# Reading a minibinder's interface with a peptidoglycan-binding protein

The starting design is a helical minibinder of 72 residues, set against a peptidoglycan-binding protein from Actinomycetes.

Target sequence: MEVVGAHRQHGGHRRPPVREDSRTMRNRTRLLTTAASAAMLITTLGGVSLSPAHAATPTCTEAVRKFASSGDRMFIPVQYSTLSDHCVMRRGNKNNAVRYLQEVLRDVYDYNIAVDGDFGPATERALISQQRAFGIKADGIYGPQTRDSICWPIYDGGGTMGCWWYRD

Starting binder: MSKDFIESFRKDAKSEKLKKLADELEELVDKGESNLKLGRAFMMVASKLTPEEREENRRLHKEFIEVMKASA

Predicted starting complex, target first:
Amino acid sequence: MEVVGAHRQHGGHRRPPVREDSRTMRNRTRLLTTAASAAMLITTLGGVSLSPAHAATPTCTEAVRKFASSGDRMFIPVQYSTLSDHCVMRRGNKNNAVRYLQEVLRDVYDYNIAVDGDFGPATERALISQQRAFGIKADGIYGPQTRDSICWPIYDGGGTMGCWWYRD
Amino acid sequence: MSKDFIESFRKDAKSEKLKKLADELEELVDKGESNLKLGRAFMMVASKLTPEEREENRRLHKEFIEVMKASA
Repeated sequence: MEVVGAHRQHGGHRRPPVREDSRTMRNRTRLLTTAASAAMLITTLGGVSLSPAHAATPTCTEAVRKFASSGDRMFIPVQYSTLSDHCVMRRGNKNNAVRYLQEVLRDVYDYNIAVDGDFGPATERALISQQRAFGIKADGIYGPQTRDSICWPIYDGGGTMGCWWYRD
Repeated sequence: MSKDFIESFRKDAKSEKLKKLADELEELVDKGESNLKLGRAFMMVASKLTPEEREENRRLHKEFIEVMKASA
């Protein structure tokens, strides 16, 4: 399992440091293990907001190595404790997944923002702008819909070979 | 090398949007832009394509990636 962190350089065109890959994918994925576990009986899904027992989507905290649908290596934000790629990042989050999102916004999409791992107002504005360009909900919150719209850098052992979808 | 790929792509493209993508790719290459921006161009056009055009776009994007790997 590879984890991308605040190592290496800031602001380079470097690929993130490597750490783990996930084998625990997903599949029993829906094994919800939350701190508020007494509320695991939630049966709702859509739509409207629900009780506090509704499991909130966790914050992405690291970016880890995954395979693109092309078969090439890439890094994707996850909640590290579960390796779930069903996670969010928003204003106020401060972690290595935010840092990687900032690198992608700067290097793939040309936003002039700091790559500091701190999801501040400039990162939020850049994300809103890019969500509008994608034609998706432009709320300044990274989540699975934004993940699936981003062209994620793909790598081989020597450098970046372009970018590709995580999922089509 | 990239120019040869783009010219072959332009000749084979069946839609005007894909021919315009070829023009954009050539411009990016002429400016020395990164491989990331070339990949971005393929994806940004995809939302404007019909399903058949998207399949061709995806195939050409994959060929671009393979050309970059062979140049590494």

The binder sits on its third and fourth helices. From helix 3, Leu36 nestles among the target's Val108, Pro153 and their neighbours, while Lys37 and Arg40 form salt bridges with the target's Asp110. From helix 4, His61, Ile65 and Met68 lie along the target strand running from Thr160 to Trp164.

All structures here are models, and every verdict on binding is a prediction drawn from them, not a measurement. Each mutant is compared with the parent sequence, meaning the best design so far. Edits always name binder residues.

## 1. Glutamate at the rim

What happens with p.Phe9Met, p.Met44Glu and p.Glu66Lys? Of the old residues, only Met44 has steady contacts, with the target's Ala133 and Phe134.

Predicted affinity decreases sharply. Glu44 merely grazes the target's Tyr109, and binder Met43 trades the target's Trp164 for Ser149. These shifts do not reveal which edit is responsible.

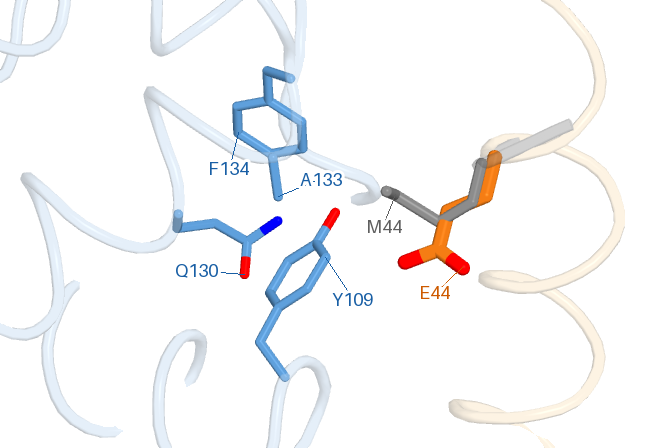
The edit p.Met44Glu near the target's Tyr109, Ala133 and Phe134, with the old side chain gray, the new one orange and target residues blue. Dashes in these pictures mark polar contacts in a single prediction; the text counts only contacts that most of the models share.

## 2. Charges away from the interface

Do p.Lys3Arg, p.Asp12Asn and p.Glu33Lys matter, when none of these positions steadily touches the target?

The mutant is predicted to bind more weakly. The new residues also stay clear, and binder Lys37 gains a hydrogen bond to the backbone of the target's Asp107. The contacts do not explain the decline.

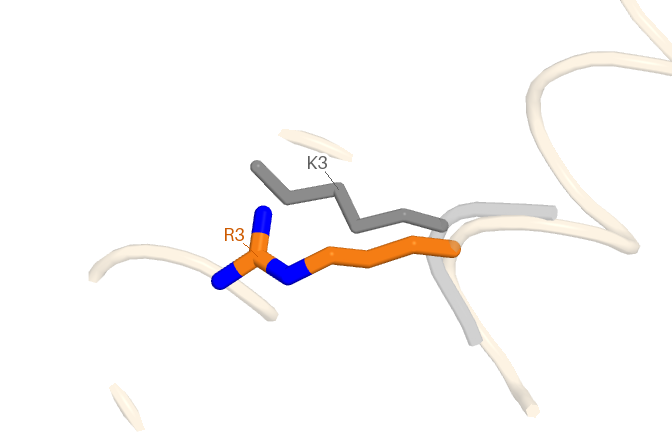
The edit p.Lys3Arg, with no target residue close enough to draw.

## 3. Neighbouring methionines

What of p.Met43Pro, p.Met44Ala and p.Lys69Arg? Met43 lies against the target's Ile150, Cys151, Trp164 and Trp165, and Met44 against its Ala133 and Phe134. Lys69 pairs with the target's Asp72 and touches Met161.

This combination is expected to hurt badly. Arg69 preserves lysine's contacts, but Pro43 keeps only the target's Cys151 and Trp165, and Ala44 touches nothing steadily. Proline lacks the backbone NH that a helix needs, so distortion may compound the lost packing.

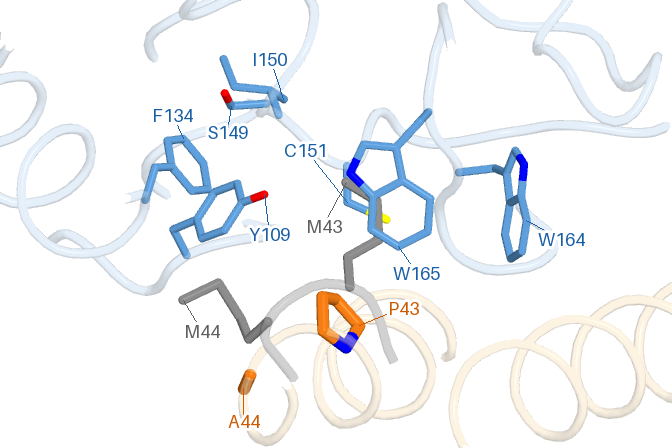
The edits p.Met43Pro and p.Met44Ala, with target residues including Phe134, Cys151, Trp164 and Trp165.

## 4. Redistributing nonpolar bulk

How does the binder take p.Leu36Ala, p.Arg58Phe and p.Lys62Met? Leu36 fits among the target's Asp107, Val108, Pro153, Thr160 and Gly162. Arg58 and Lys62 rest on the target's Trp164, and Arg58 also pairs with its Asp168.

Predicted affinity falls steeply, and no reliable binding arrangement emerges. Alanine probably underfills the leucine's site, while phenylalanine cannot form a salt bridge.

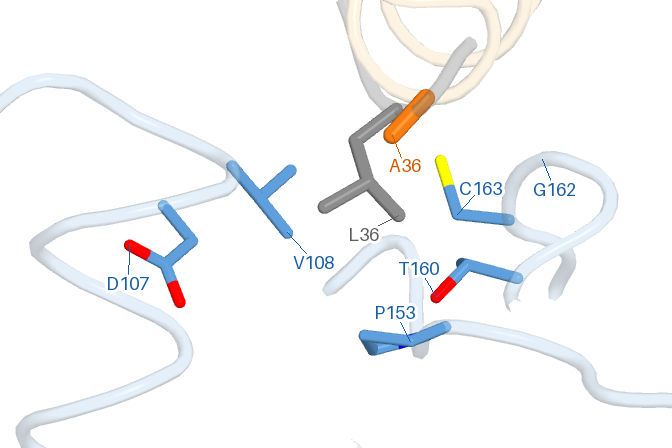
The edit p.Leu36Ala, laid onto the parent's pose near the target's Val108, Pro153 and Thr160.

## 5. Alanine and a pair of amides

Where do p.Gly39Ala, p.Arg40Asn and p.Met68Gln lead? Gly39 skims the target's Cys151 and Cys163, and Met68 touches its Met161. Arg40 lies on the target's Val108 and Tyr109, hydrogen-bonds to the Val108 backbone and pairs with Asp110.

Much weaker binding is predicted, with no dependable placement. Asparagine lacks arginine's reach and charge, a likely cost, and even a methyl group may crowd position 39.

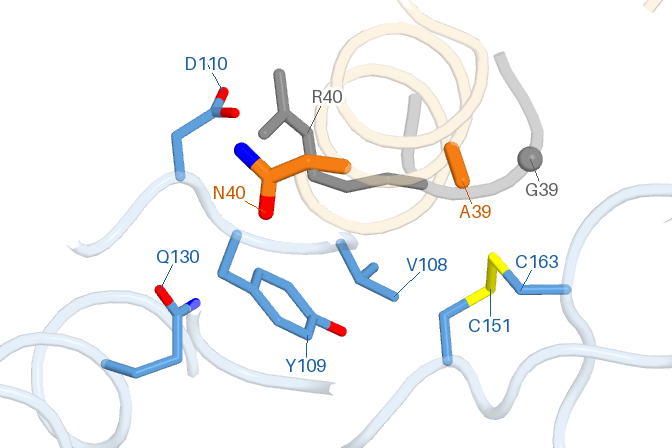
The edits p.Arg40Asn and p.Gly39Ala, laid onto the parent's pose near the target's Val108, Asp110 and Cys151.

## 6. Familiar edits regrouped

What if p.Lys3Arg and p.Glu33Lys join p.Met44Glu? Lys3 and Glu33 have no steady partners, while Met44 touches the target's Ala133 and Phe134.

Predicted affinity increases, and this mutant becomes the parent sequence. Glu44 brushes the target's Tyr109. Binder Lys37 gains the target's Asp107 backbone and Val108, while binder Met43 again swaps the target's Trp164 for Ser149. Similar shifts appeared in mutants 1 and 2, so they cannot by themselves explain the gain. Methionine is evidently dispensable at 44, and an edit's company seems to matter.

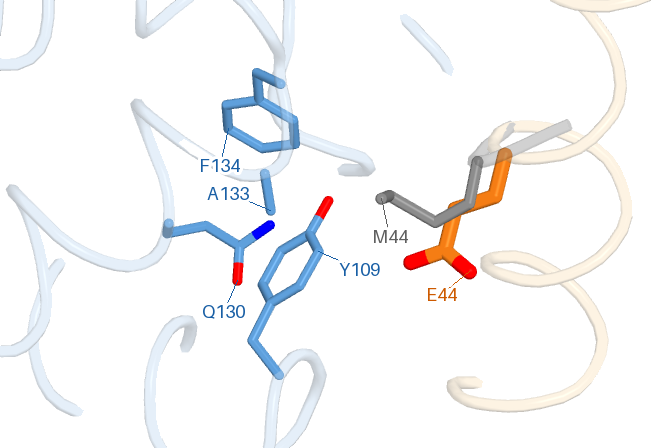
The edit p.Met44Glu beside the target's Tyr109, Gln130, Ala133 and Phe134.

## 7. New side chains along helix 3

How do p.Leu36Arg, p.Lys37Phe and p.Met43Ile fare? Leu36 occupies the site by the target's Val108 and Pro153, and Lys37 bonds to its Asp107 backbone and Asp110. Met43 touches the target's Ser149, Ile150, Cys151 and Trp165.

They are expected to hurt severely, and the model finds no convincing pose. Plausibly, arginine puts charge where nonpolar packing is needed, while phenylalanine removes it from beside an aspartate.

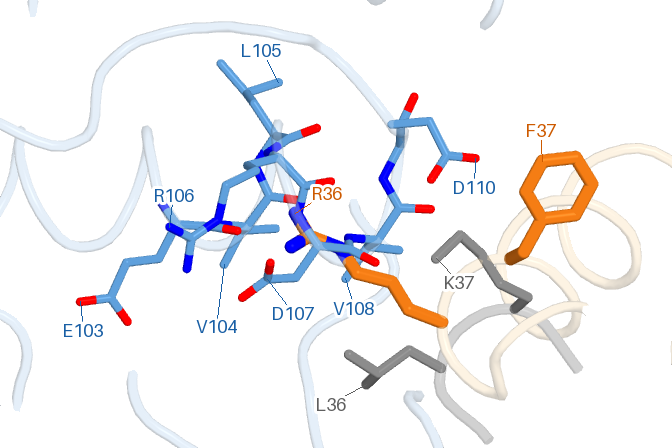
The edits p.Leu36Arg and p.Lys37Phe, laid onto the parent's pose near the target's Asp107, Val108 and Asp110.

## 8. Positions without partners

What comes of p.Ser2Asn, p.Phe9Met and p.Asn57Ala? None of the old residues makes steady contact with the target.

The mutant is predicted to bind more tightly, and it carries these edits forward as the new parent sequence. Ala57 just reaches the target's Trp164, and binder Phe42, Met43 and Ala46 now pack against that ring. Lys37 loses its packing on the target's Val108 and Asp110 but keeps the salt bridge, and Met43 leaves the target's Ser149. A small, helix-favoring alanine may let the helices settle around the tryptophan, though no edit is tested alone.

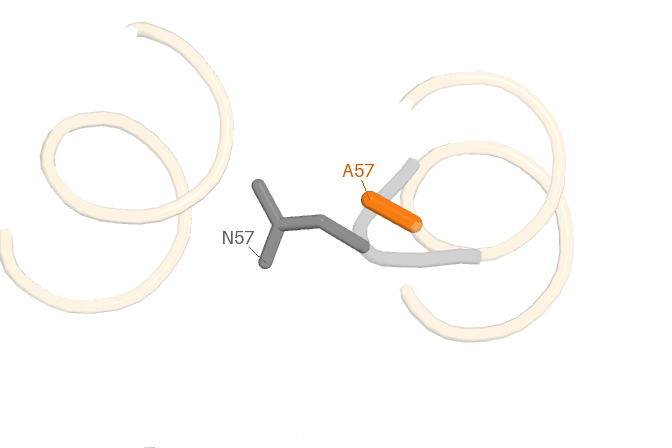
The edit p.Asn57Ala, with no target residue near enough to show.

## 9. Branches and rings

What follows from p.Lys37Ile, p.Glu44Pro and p.Ile65Tyr? Lys37 bonds to the target's Asp107 and Asp110, Glu44 skims its Tyr109, and Ile65 rests on its Ile154 and Met161.

Predicted affinity drops a long way, leaving no trustworthy pose. Isoleucine cannot supply lysine's polar bonds, proline may bend helix 3, and tyrosine may be too bulky against the target strand.

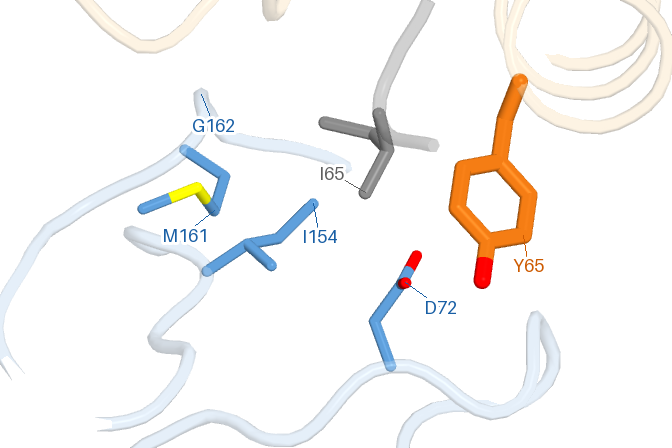
The edit p.Ile65Tyr, laid onto the parent's pose near the target's Asp72, Ile154 and Met161.

## 10. Backbone partners

What happens under p.Asn35Gly, p.Arg40Glu and p.His61Arg? The old residues hydrogen-bond to the target's backbone at Thr160, Val108 and Cys163, respectively. Arg40 also pairs with the target's Asp110.

The mutant is predicted to bind far more weakly, in a different pose. Gly35 and Glu40 make no steady contact, while Arg61 touches the target's Trp164 and pairs with its Asp72. The lost backbone bonds probably helped position the binder, and the target's Asp110 would repel a nearby glutamate.

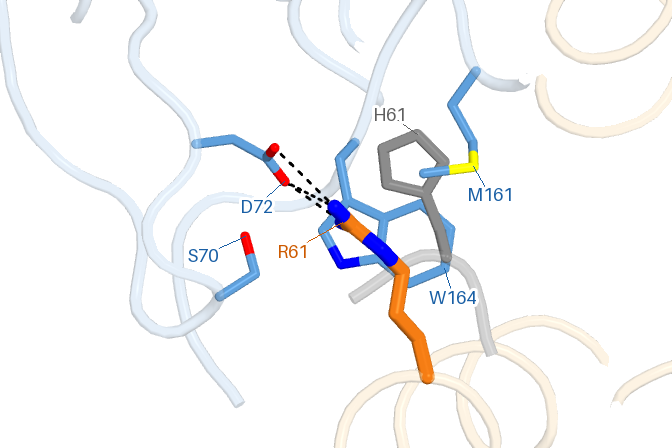
The edit p.His61Arg, with the old binder laid onto the new pose near the target's Asp72, Met161 and Trp164.

## 11. Aspartates for alanines

Which way do p.Ala46Asp, p.Arg54Lys and p.Ala72Asp move things? Ala46 touches the target's Trp164 and Trp165, Arg54 its Trp165, and Ala72 its Met161.

A large decrease in affinity is predicted. Asp46 keeps only the target's Trp165, and Lys54 and Asp72 of the binder have no steady partners. Binder Phe42 and Met43 also leave the target's Trp164, although Lys62 gains it. A carboxylate probably sits poorly against these aromatic rings.

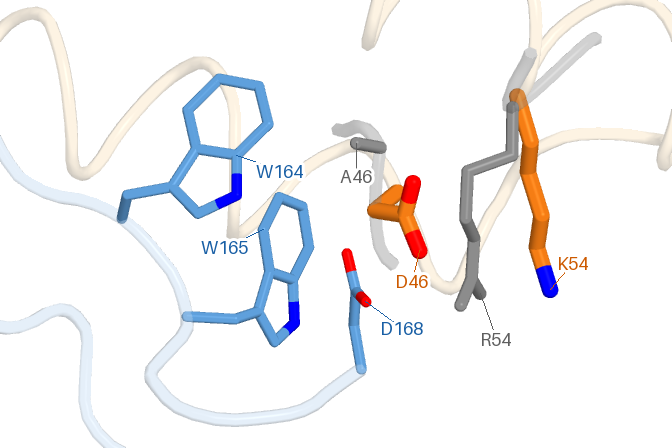
The edits p.Ala46Asp and p.Arg54Lys beside the target's Trp164, Trp165 and Asp168.

## 12. Beside the tryptophans

How about p.Ala46Ile, p.Ser47Pro and p.Lys69His? Ala46 meets both of the target's Trp164 and Trp165, Ser47 meets the latter, and Lys69 lies on the target's Asp156 and Met161.

The edits are expected to hurt considerably. Each new residue keeps those contacts, and His69 adds a hydrogen bond to the target's Asp156. However, binder Arg40 loses its salt bridge and its packing on the target's Val108, and Phe42 leaves the target's Trp164. Extra bulk or the proline may shift helix 3, with effects well beyond the edited positions.

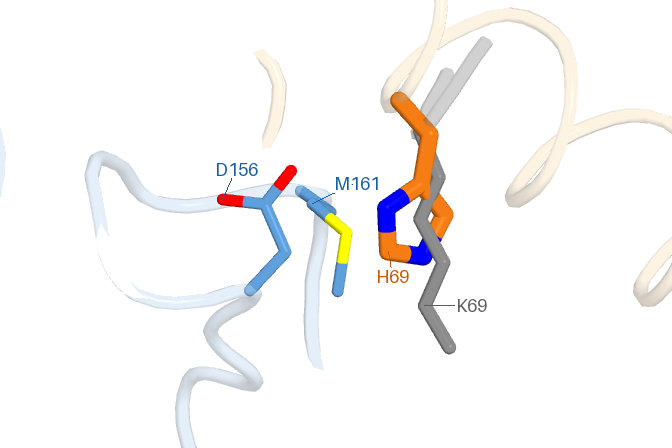
The edit p.Lys69His next to the target's Asp156 and Met161.

## 13. Lysines for small residues

What do p.Gly39Lys, p.Glu44Leu and p.Ala46Lys bring? Gly39 lightly touches the target's Cys151, Gly162 and Cys163. Glu44 brushes its Tyr109, and Ala46 sits against its Trp164 and Trp165.

Predicted binding weakens greatly, and the binder cannot be placed with confidence. Long, charged side chains probably do not fit where helix 3 approaches the target so closely.

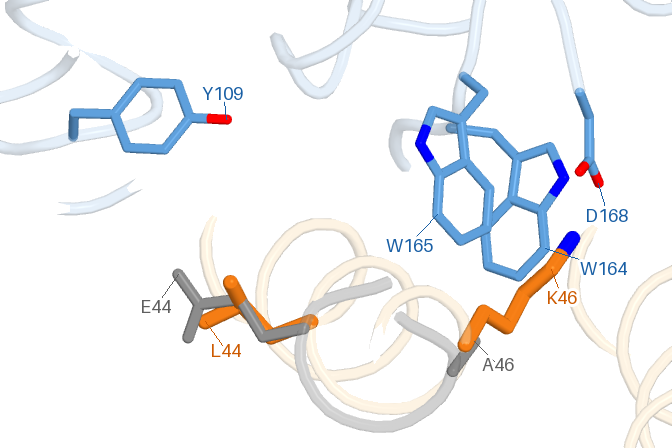
The edits p.Ala46Lys and p.Glu44Leu, laid onto the parent's pose near the target's Tyr109, Trp164 and Trp165.

## 14. A hydroxyl on, a methyl off

What is the effect of p.Phe42Tyr, p.Ala46Gly and p.Ala72Gln? Phe42 and Ala46 share the target's Trp164, Ala46 also meets its Trp165, and Ala72 touches its Met161.

Affinity is predicted to decrease markedly, with no credible pose. Glycine removes a packing methyl and tends to loosen helices, while tyrosine's hydroxyl may lack a partner in a nonpolar spot.

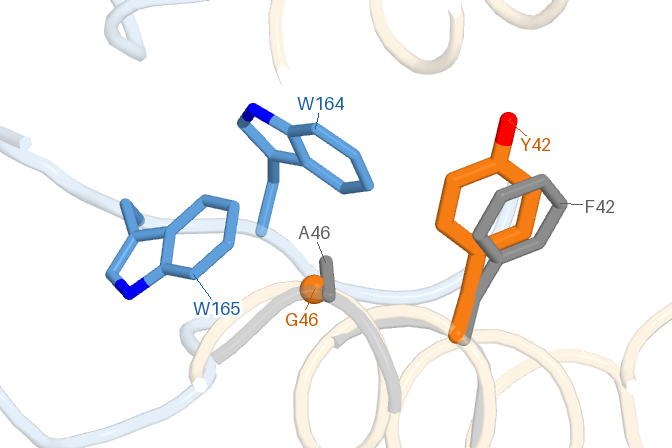
The edits p.Phe42Tyr and p.Ala46Gly with the target's Trp164 and Trp165.

## 15. Glycine, phenylalanine and serine

How does the interface respond to p.Leu36Gly, p.His61Phe and p.Lys69Ser? Leu36 touches the target's Asp107, Val108 and Pro153. His61 bonds to the target's Cys163 backbone and touches Trp164, while Lys69 rests on its Asp156 and Met161.

Far weaker binding is predicted, and the pose changes. Gly36 and Ser69 only graze the target. Phe61 keeps the target's Trp164 but has no side-chain group for the hydrogen bond. The binder probably loses anchors on both helices.

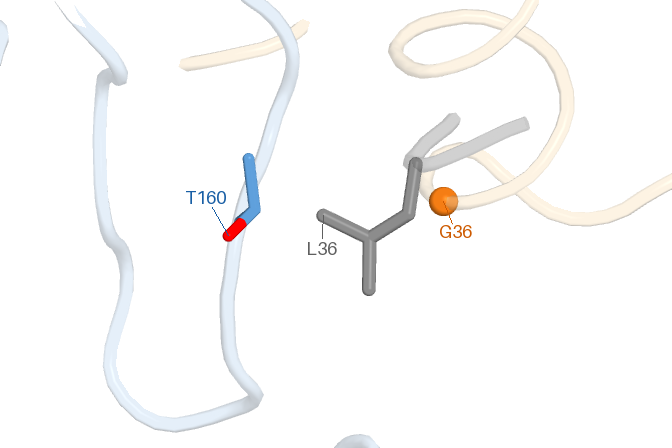
The edit p.Leu36Gly, with the old binder laid onto the new pose near the target's Thr160.

## 16. Methionine and glutamates

What results from p.Leu36Met, p.Lys37Glu and p.Ile65Glu? Leu36 lies by the target's Val108 and Pro153, Lys37 bonds to its Asp107 and Asp110, and Ile65 covers its Ile154 and Met161.

This set is expected to hurt greatly, and no pose is well supported. Glu37 would face a like charge, and Glu65 a nonpolar patch. Either could mask how well methionine itself serves at 36.

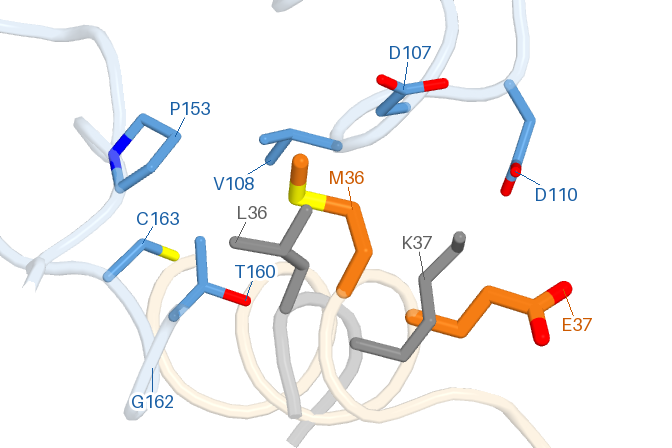
The edits p.Leu36Met and p.Lys37Glu, laid onto the parent's pose near the target's Asp107, Val108, Asp110 and Pro153.

## 17. Along helix 4

What do p.Arg54Phe, p.His61Met and p.Lys69Asn do? Arg54 touches the target's Trp165, His61 its Cys163 backbone and Trp164, and Lys69 its Asp156 and Met161.

Predicted affinity decreases substantially. Phe54 and Met61 keep their tryptophan contacts, but the backbone hydrogen bond disappears and Asn69 makes only glancing contact. Binder Arg58 also loses its salt bridge to the target's Asp168. Nonpolar packing apparently does not make up for these polar links.

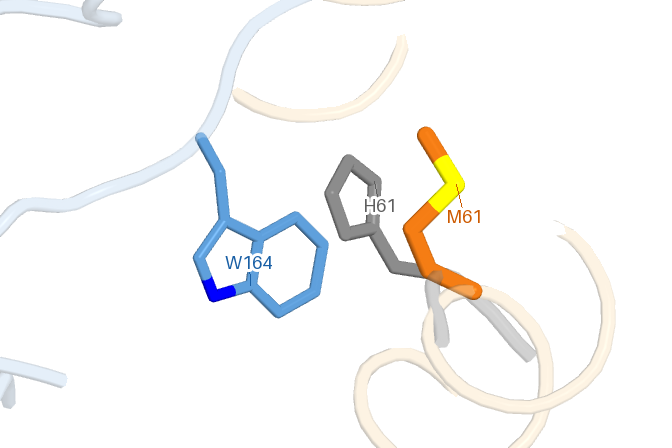
The edit p.His61Met, with the old binder laid onto the new pose beside the target's Trp164.

## What this target asks of a binder

Mutant 8 is the best design overall, predicted to bind far more tightly than the start, with a confidently modelled interface. It carries p.Ser2Asn, p.Lys3Arg, p.Phe9Met, p.Glu33Lys, p.Met44Glu and p.Asn57Ala.

Final binder: MNRDFIESMRKDAKSEKLKKLADELEELVDKGKSNLKLGRAFMEVASKLTPEEREEARRLHKEFIEVMKASA

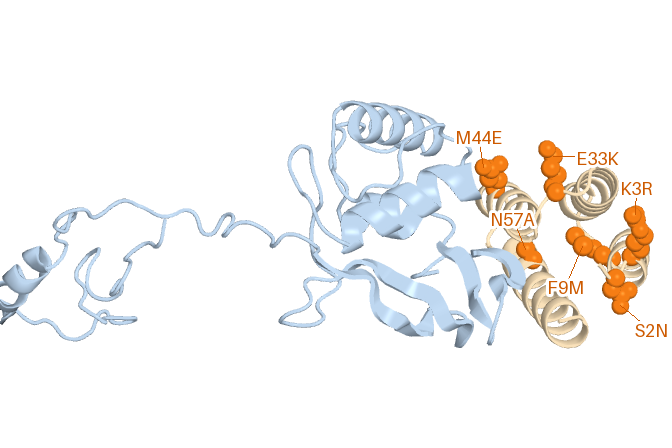
The whole final complex, with the target pale blue, the binder pale orange and side chains that differ from the start as orange spheres.

Because the edits come in groups, each position's preference is an inference. The predictions favor nonpolar side chains at the binder's main packing sites: Leu36 by the target's Val108 and Pro153, Phe42 and Met43 by its Trp164, and Ile65 on its Ile154 and Met161. Close approaches appear to need small residues, Gly39 and Ala46.

They also favor positive charges facing the target's aspartates, with binder Lys37 and Arg40 at Asp110 and binder Arg58 at Asp168. Binder Asn35, Lys37, Arg40 and His61 supply hydrogen bonds to the target's backbone, and all three replacements for His61 lose its bond.

The predictions argue against prolines in helix 3, acidic residues at binder positions 37, 40, 46 and 65, and shrinking Leu36. The predicted gains come from leaving the central contacts' side chains in place and editing the rim and beyond.